The starting design is a helical minibinder of 90 residues, set against a cupredoxin domain-containing protein from Salsipaludibacter albus. All structures and binding effects here are computed estimates, untested by experiment.

Target sequence: MRSSTVQLITLATVVALVACGDASPGAASTPDATSATPVATADSPTSEAAAVAIEAKALEWHYTPDAWTVAAGEAFTLEFNNAGGVEHDWTALKLEEDIEKLAEFEESKVLLEVAEVPSHESRTETFTIEEPGTYQVICTVSGHFNTGMAGTLTVE

Starting binder sequence: VSEEYQAYVAAIDGLFADELPGAKRYKPRFERFLERGGDEREAARIFRELVRRPRDRRRFLRRLRRLRRKYRGRPRARRVFLYLYREVAR

Structure prediction before any mutation:
């Protein structure tokens, strides 16, 4: 292994102190008191409408977890993290539209989706599903559903 | 993730997209191979077994050629596709 990344910090610029700066004429304000303190910002008061969050981590070739439960009629947020090396998606199908082979998939069967998520990217989406039931979730990337890359979203 | 990882995933995705009998049985071994960076000879043996019928083998070899063209500019991925082509064509 070559360590060609030896970084030479060029401190030639030693100019720790810009001595020519006593000419800060005119800039009468030396607001050096600009503290770099990041002001913990005014937190808005709690906004309690925060939706319930569920997570899905995709990796070749599964979701973790692969089962989720949310309440009918209440918003939920999906945090989808593609930790894999290739594209994945999270596609929930309409009730009674479960498929057994990807050839049965059609865009008209999609209820909700987080589509086309590249490797090592994440998406956050908020959804509400009114009808209780058990919804099939699949990855529509070629070959992935055939590996069993699927899960179950239970509403209520 | 490395170019080699992506190349192996693309080749394995092709086996599942072609619905080869028995490919699902090897899914856990492919997963372990990808996770640990396993023995490439073992991976090649699995590919040969899955495409032992001549029709399946010809189809897979054509896929490897397409993958090698798709990954122009990615020399490490292209080496994996060439390696798999040689091992499967034997």
């Amino acid at each position: 292994m070559r360590s060609s990344t030896v970084q030479l910090i060029t401190l030639a610029t030693v100019v720790a102190l810009v001595a020519c700066g006593d000419a800060s004429p005119g800039a009468a304000s030396t607001p050096d008191a600009t503290s770099a303190t990041p002001v913990a910002t005014a937190d808005s008061p709690t906004s309690e409408a925060a939706a319930v969050a569920i997570e899905a981590k995709a990796l070749e070739w599964h979701y973790t977890p692969d089962a989720w439960t949310v309440a009918a009629g209440e918003a939920f947020t999906l945090e989808f993290n593609n930790a894999g090396g290739v594209e994945h998606d999270w596609t929930a199908l309409k009730l009674e539209e479960d498929i057994e082979k990807l050839a049965e998939f059609e865009e008209s069967k999609v209820l909700l989706e987080v589509a086309e998520v590249p490797s090592h990217e994440s998406r956050t989406e908020t959804f509400t599903i009114e009808e209780p039931g058990t919804y099939q979730v699949i990855c529509t990337v070629s070959g992935h559903f055939n590996t069993g890359m699927a899960g179950t979203l239970t509403v209520e | 993730v490395s170019e080699e990882y992506q190349a192996y995933v693309a080749a394995i995705d092709g086996l599942f997209a072609d619905e080869l009998p028995g490919a699902k049985r090897y899914k856990p071994r492919f997963e372990r191979f990808l996770e640990r960076g396993g023995d490439e000879r073992e991976a090649a043996r699995i590919f040969r077994e899955l495409v032992r019928r001549p029709r399946d083998r010809r189809r897979f070899l054509r896929r490897l050629r397409r993958l090698r063209r798709k990954y122009r500019g990615r020399p490490r991925a292209r080496r994996v596709f060439l390696y798999l082509y040689r091992e499967v064509a034997r």

The binder's first two helices meet at the target's Trp61, a loop residue. Binder Ile12, Phe30, Glu31 and Leu34 pack against it, Asp13 hydrogen-bonds to it and to target His144, and Lys27 bonds to the backbones of target Trp61 and Thr147. On one side, binder Phe16 rests on target Gly143, Asn146 and Thr147. On the other, binder Val1, Tyr5, Gln6 and Val9 cover target Glu60, Gly85 and Val86.

## Mutant 1

By the model's reckoning, Lys27Gln + Phe30His + Glu31Gln binds far more weakly than the starting design, which remains the running best. No reliable pose emerges. All three helix 2 positions previously touched target Trp61. Glutamine removes the charge Lys27 offered to the target backbone, and histidine is more polar than phenylalanine, so either could contribute.

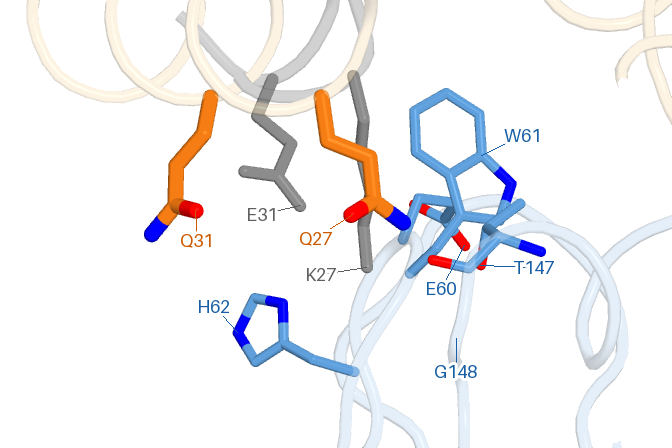
Lys27Gln and Glu31Gln overlaid on the earlier pose near target Trp61 and Thr147, with old side chains gray, new ones orange and target residues blue. Here and below, any dashes link polar atoms that lie close in one sampled model; the discussion ignores those that don't recur across predictions.

## Mutant 2

Modelled with the target, Tyr5Trp + Asp13Asn + Lys24Phe seems a far weaker binder and is dropped. Its placement is uncertain. Tryptophan lacks the tyrosine hydroxyl that may bond to target Glu60, and asparagine removes a charge facing target Trp61 and His144. Lys24 only grazed the target, making the other two changes likelier suspects.

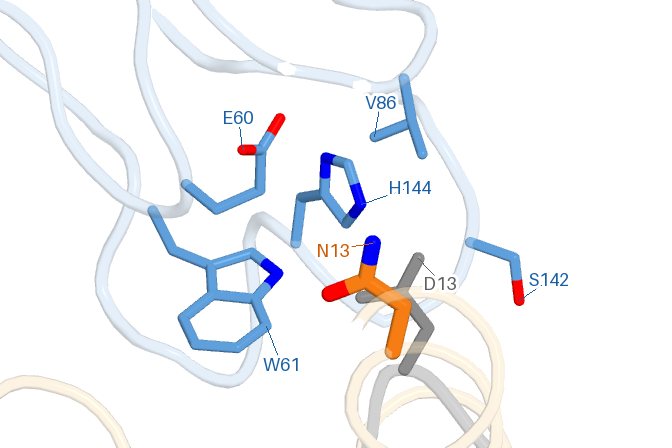
Asp13Asn overlaid on the earlier pose near target Trp61 and His144.

## Mutant 3

The predicted verdict on Phe30Trp + Leu34Met is strongly destabilizing for binding, so neither is kept. Both original residues packed against target Trp61, and neither replacement holds a steady contact. Binder Glu31 also loses Trp61, and Phe16 loses target Gly143. The new side chains are still hydrophobic, which suggests that shape matters here as well.

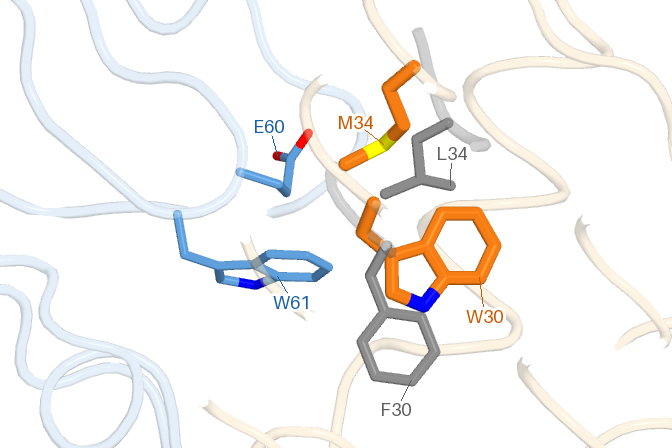
Phe30Trp and Leu34Met beside target Glu60 and Trp61.

## Mutant 4

With Asp13Gln + Lys24Arg + Lys27Ile in place, the binder is predicted to fall far below the running best, which stands. The model cannot place it with confidence. Isoleucine's side chain cannot make Lys27's bonds to the target backbone, and glutamine is a longer, neutral substitute for Asp13. The peripheral change at binder position 24 cannot be judged in this company.

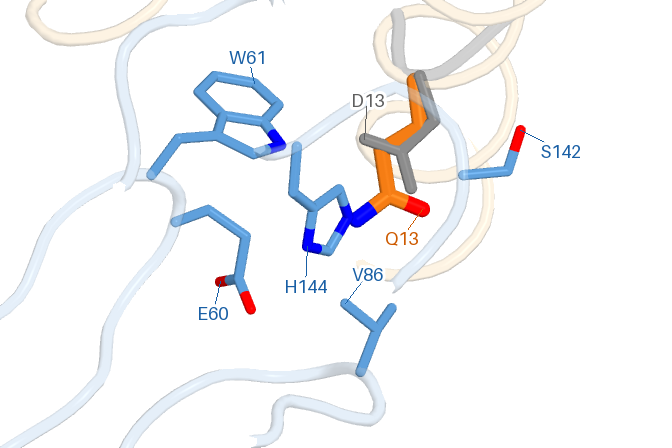
Asp13Gln overlaid on the earlier pose near target Trp61 and His144.

## Mutant 5

The model rates Phe30Val a much weaker binder than the running best, and it is discarded. This helix 2 change alone leaves no dependable pose. Valine is probably too short to replace the phenyl ring against target Trp61, and its branching also suits a helix less well.

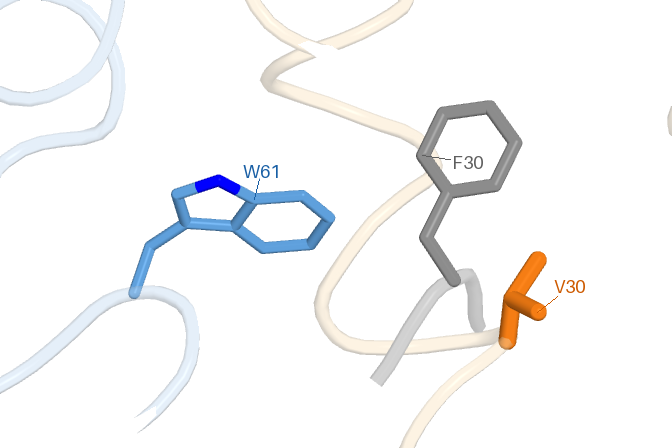
Phe30Val overlaid on the earlier pose beside target Trp61.

## Mutant 6

In the modelled complex, Tyr5Asp + Asp13Glu looks far weaker and is set aside. No convincing arrangement is found. Aspartate replaces a ring that packed on target Glu60 and Gly85, and may repel Glu60. Glutamate preserves Asp13's charge but could overshoot its partners, target Trp61 and His144.

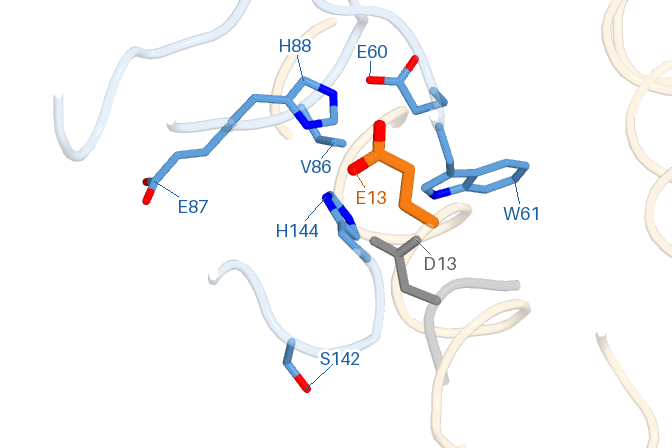
Asp13Glu overlaid on the earlier pose near target Trp61, His88 and His144.

## Mutant 7

Ala11Val + Leu15Ile + Lys24Arg is predicted to stabilize binding and becomes the running best. Where Lys24 in helix 2 merely brushed target Asn146 and Thr147, arginine packs against Thr147 and hydrogen-bonds to its backbone. Its long reach and broad donor group suit exposed carbonyls.

Binder positions 11 and 15, in helix 1, make no steady target contact before or after. Arginine is therefore the most visible explanation, though no mutant isolates it.

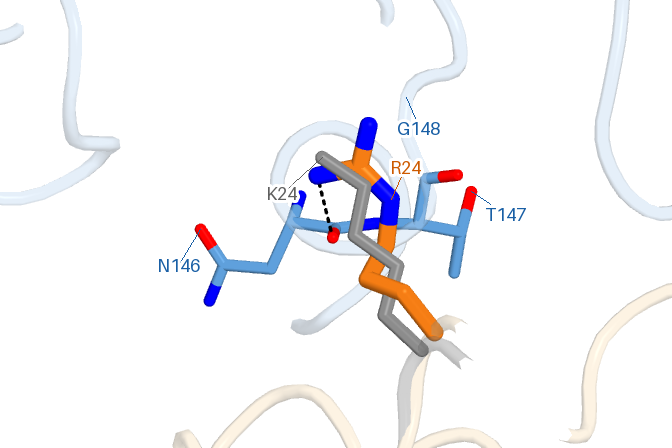
Lys24Arg beside target Asn146, Thr147 and Gly148.

## Mutant 8

Carrying Asp13Asn + Phe16Leu + Glu19Ile, the binder is expected to underperform the new running best badly, and the changes are dropped. Asn13 packs on target Trp61 and bonds to the backbone of target Ser142, giving up aspartate's hydrogen bonds. Leu16 touches target Trp61 and Thr147 but leaves Gly143 and Asn146. Loop position 19 loses its faint touch on target Asn146.

The effects spread. Binder Ala17 reaches target Gly143, Glu31 trades packing on target Trp61 for a backbone bond, Phe30 loses Trp61, and Arg24 loses its bond to target Thr147. The new contacts apparently do not repay the lost ones.

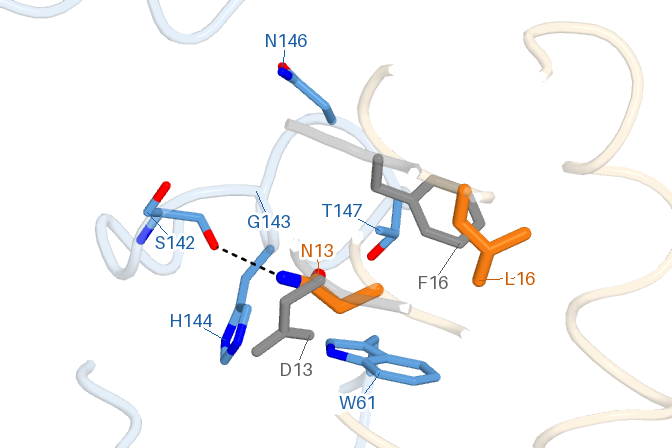
Asp13Asn and Phe16Leu near target Trp61, Ser142, His144 and Thr147.

## Mutant 9

By the model's estimate, Asp13His + Phe16Ser + Ala17Ser binds far less well, leaving the running best unchanged. The pose is unresolved. Histidine alters the size and charge of the group facing target Trp61 and His144, while serine offers little of Phe16's surface to target Gly143, Asn146 and Thr147. Ala17 had only marginal contact.

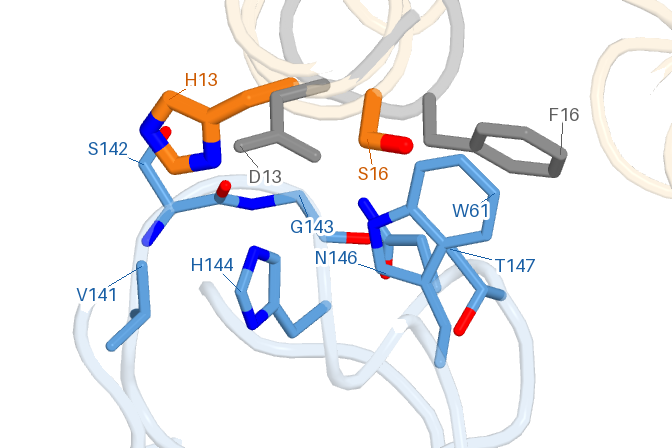
Asp13His and Phe16Ser overlaid on the earlier pose near target Trp61, His144 and Asn146.

## Mutant 10

Modelled in complex, Arg63Ile seems a stronger binder and takes over as the running best. This helix 4 position has no steady target contact with either side chain, so contacts do not explain the gain. Removing a charge from an arginine-rich stretch might steady the binder's own fold.

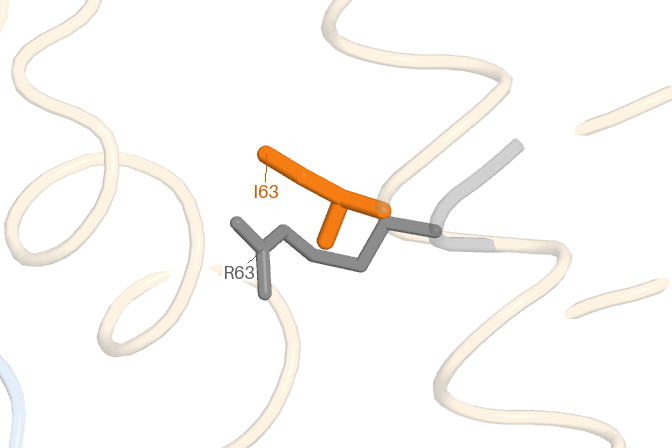
Arg63Ile, with no target residue close enough to draw.

## Mutant 11

The computed effect of Glu40Pro + Arg90Gln is stabilizing for binding, and both join the running best. Neither site, in helix 3 and at the chain's end respectively, engages the target before or after. Proline can suit the start of a helix, but the contacts offer no explanation and the two effects are not separated.

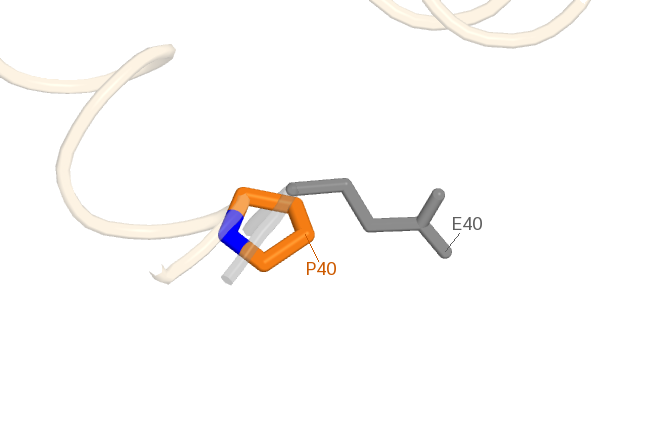
Glu40Pro, with no target residue close enough to draw.

## Mutant 12

With Asp13Gln + Phe16Asn + Leu34Val, predicted binding trails the running best by a wide margin, so none is retained. No trustworthy pose results. Binder positions 13 and 34 both faced target Trp61, and position 16 covered the patch around target Asn146. Altering a hydrogen-bonding group while shrinking two packing residues plausibly loosens both regions.

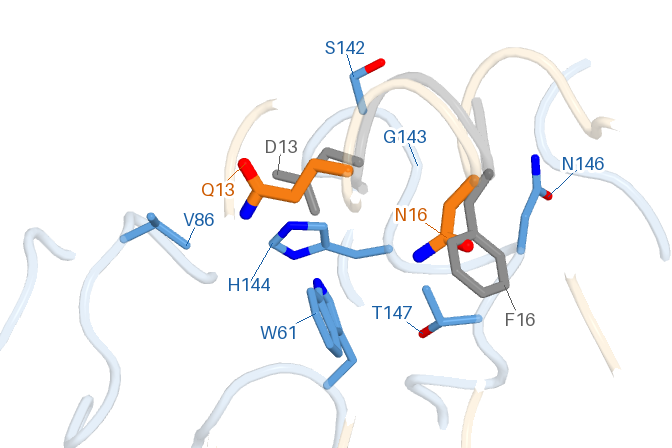
Asp13Gln and Phe16Asn overlaid on the earlier pose near target Trp61, His144 and Asn146.

## Mutant 13

The model judges Phe16Met + Arg24Trp a far weaker binder, and the pair is discarded. Met16 keeps only target Thr147, losing Gly143 and Asn146. Arg24, which in the running best bonds to the backbones of both target Asn146 and Thr147, gives way to a tryptophan with no lasting contact. This patch seems to favor a flat ring at binder position 16 and a flexible donor at 24.

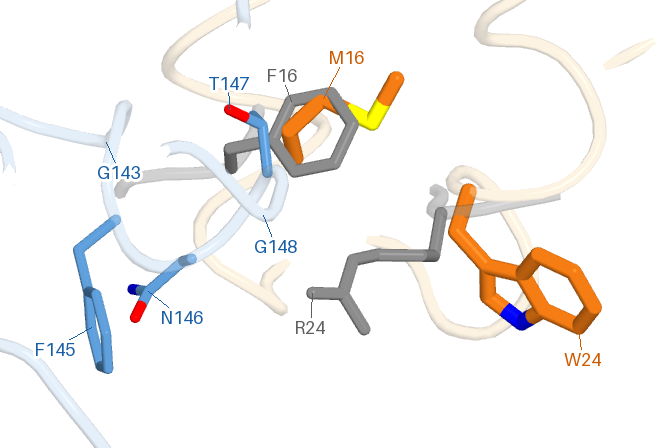
Phe16Met and Arg24Trp near target Gly143, Asn146 and Thr147.

## Mutant 14

As modelled, Ile12Phe + Asp13Tyr + Arg24Asp appears much weaker and is not adopted. The binder finds no clear seat. Two bulky rings may crowd target Trp61, where isoleucine packed and aspartate bonded. Aspartate at binder position 24 cannot replace arginine as a donor to the backbone of target Asn146 and Thr147.

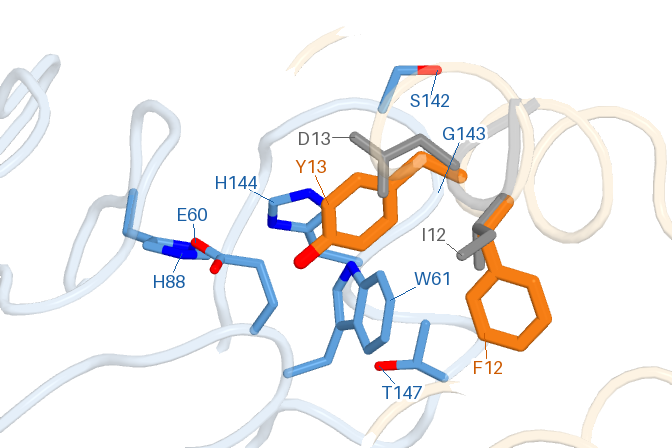
Ile12Phe and Asp13Tyr overlaid on the earlier pose near target Trp61 and His144.

## Mutant 15

The prediction for Lys27Ala is a large destabilization of binding, so lysine stays. Lys27 packed against target Trp61 and Thr147 and bonded to both backbones, whereas alanine holds neither. This isolated change suggests that bridging the two target segments matters, consistent with the glutamine and isoleucine mutants. It does not distinguish the value of charge from that of reach.

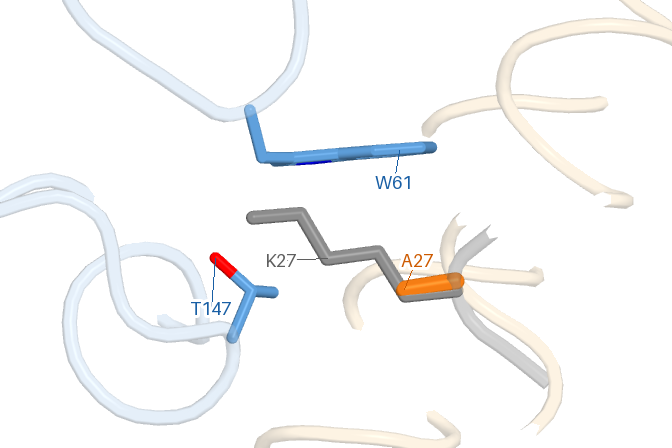
Lys27Ala beside target Trp61 and Thr147.

## Mutant 16

With Tyr5Ile + Phe16Gln + Glu31His in place, the binder is predicted to lag far behind the running best, which is retained. The binder adopts a different pose. Ile5 loses tyrosine's contacts with target Glu60 and Gly85, Gln16 only skims target Val141 and Ser142, and His31 leaves target Trp61 for Leu102 and Ser142. These contacts likely reflect displacement of the whole binder after it loses two aromatic supports.

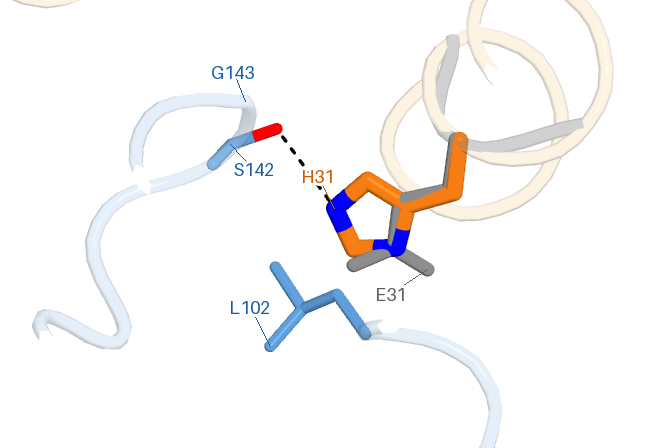
Glu31His near target Leu102, Ser142 and Gly143, with the old binder overlaid on the new pose.

## Mutant 17

By the model's reckoning, Ile12Asp binds far more weakly and is dropped. No firm pose is obtained. Ile12 supplied a hydrophobic surface from helix 1 to target Trp61. Aspartate removes that packing and introduces a charge that is probably costly to shield from water.

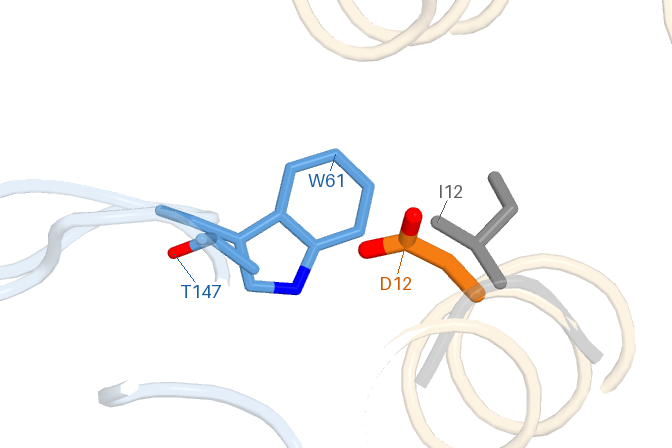
Ile12Asp overlaid on the earlier pose near target Trp61 and Thr147.

## Mutant 18

In the computed complex, Phe30Val + Glu31Asp + Leu34Glu seems a far weaker binder and is not kept. Its position is again uncertain. All three original residues packed on target Trp61. Two become shorter, and the third becomes charged. Phe30Val was already highly damaging in the starting design, so little can be inferred about the other changes.

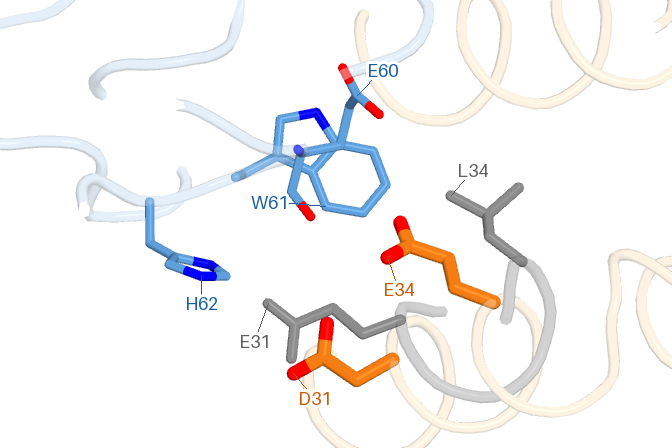
Glu31Asp and Leu34Glu overlaid on the earlier pose near target Glu60, Trp61 and His62.

## The resulting design

The overall best is mutant 11, carrying Ala11Val + Leu15Ile + Lys24Arg + Glu40Pro + Arg63Ile + Arg90Gln. It is predicted to bind far better than the start, with a confidently modelled interface. Of the changed residues, only Arg24 steadily touches the target.

Final binder sequence: VSEEYQAYVAVIDGIFADELPGARRYKPRFERFLERGGDPREAARIFRELVRRPRDRRRFLRILRRLRRKYRGRPRARRVFLYLYREVAQ

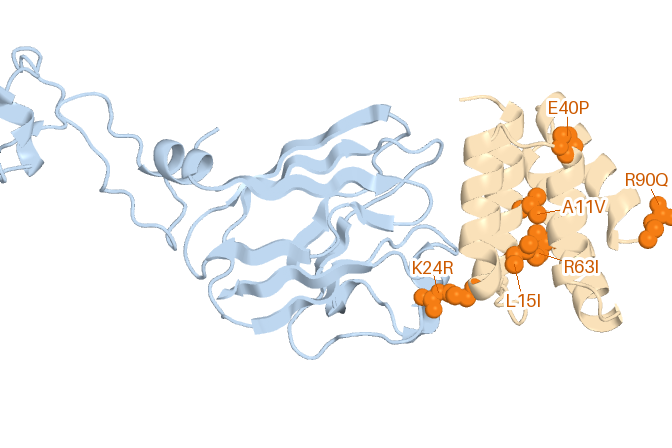
The whole final complex, with the target pale blue, the binder pale orange and side chains that differ from the start as orange spheres.

## What this target wants

The predictions favor a closely fitted hydrophobic cradle for target Trp61, formed by binder Ile12, Phe30 and Leu34, with Glu31 alongside. They also favor a long donor, Lys27, bridging the backbones of target Trp61 and Thr147. Single changes directly support a nonpolar residue at binder position 12, a ring at 30 and lysine at 27.

Evidence elsewhere comes from combined changes. It favors the short, acidic Asp13 against target Trp61 and His144, the flat Phe16 over target Gly143, Asn146 and Thr147, and Arg24 donating to the neighboring backbone. Binder Tyr5 offers a ring and a hydroxyl to the target's Glu60 and Gly85 region, where Val1, Gln6 and Val9 also sit but were never varied.

The models argue against shrinking the cradle, adding charge inside it, removing its backbone donors or assuming that any hydrophobic residue will fit. They favor preserving that center while exploring the rim and positions away from the target.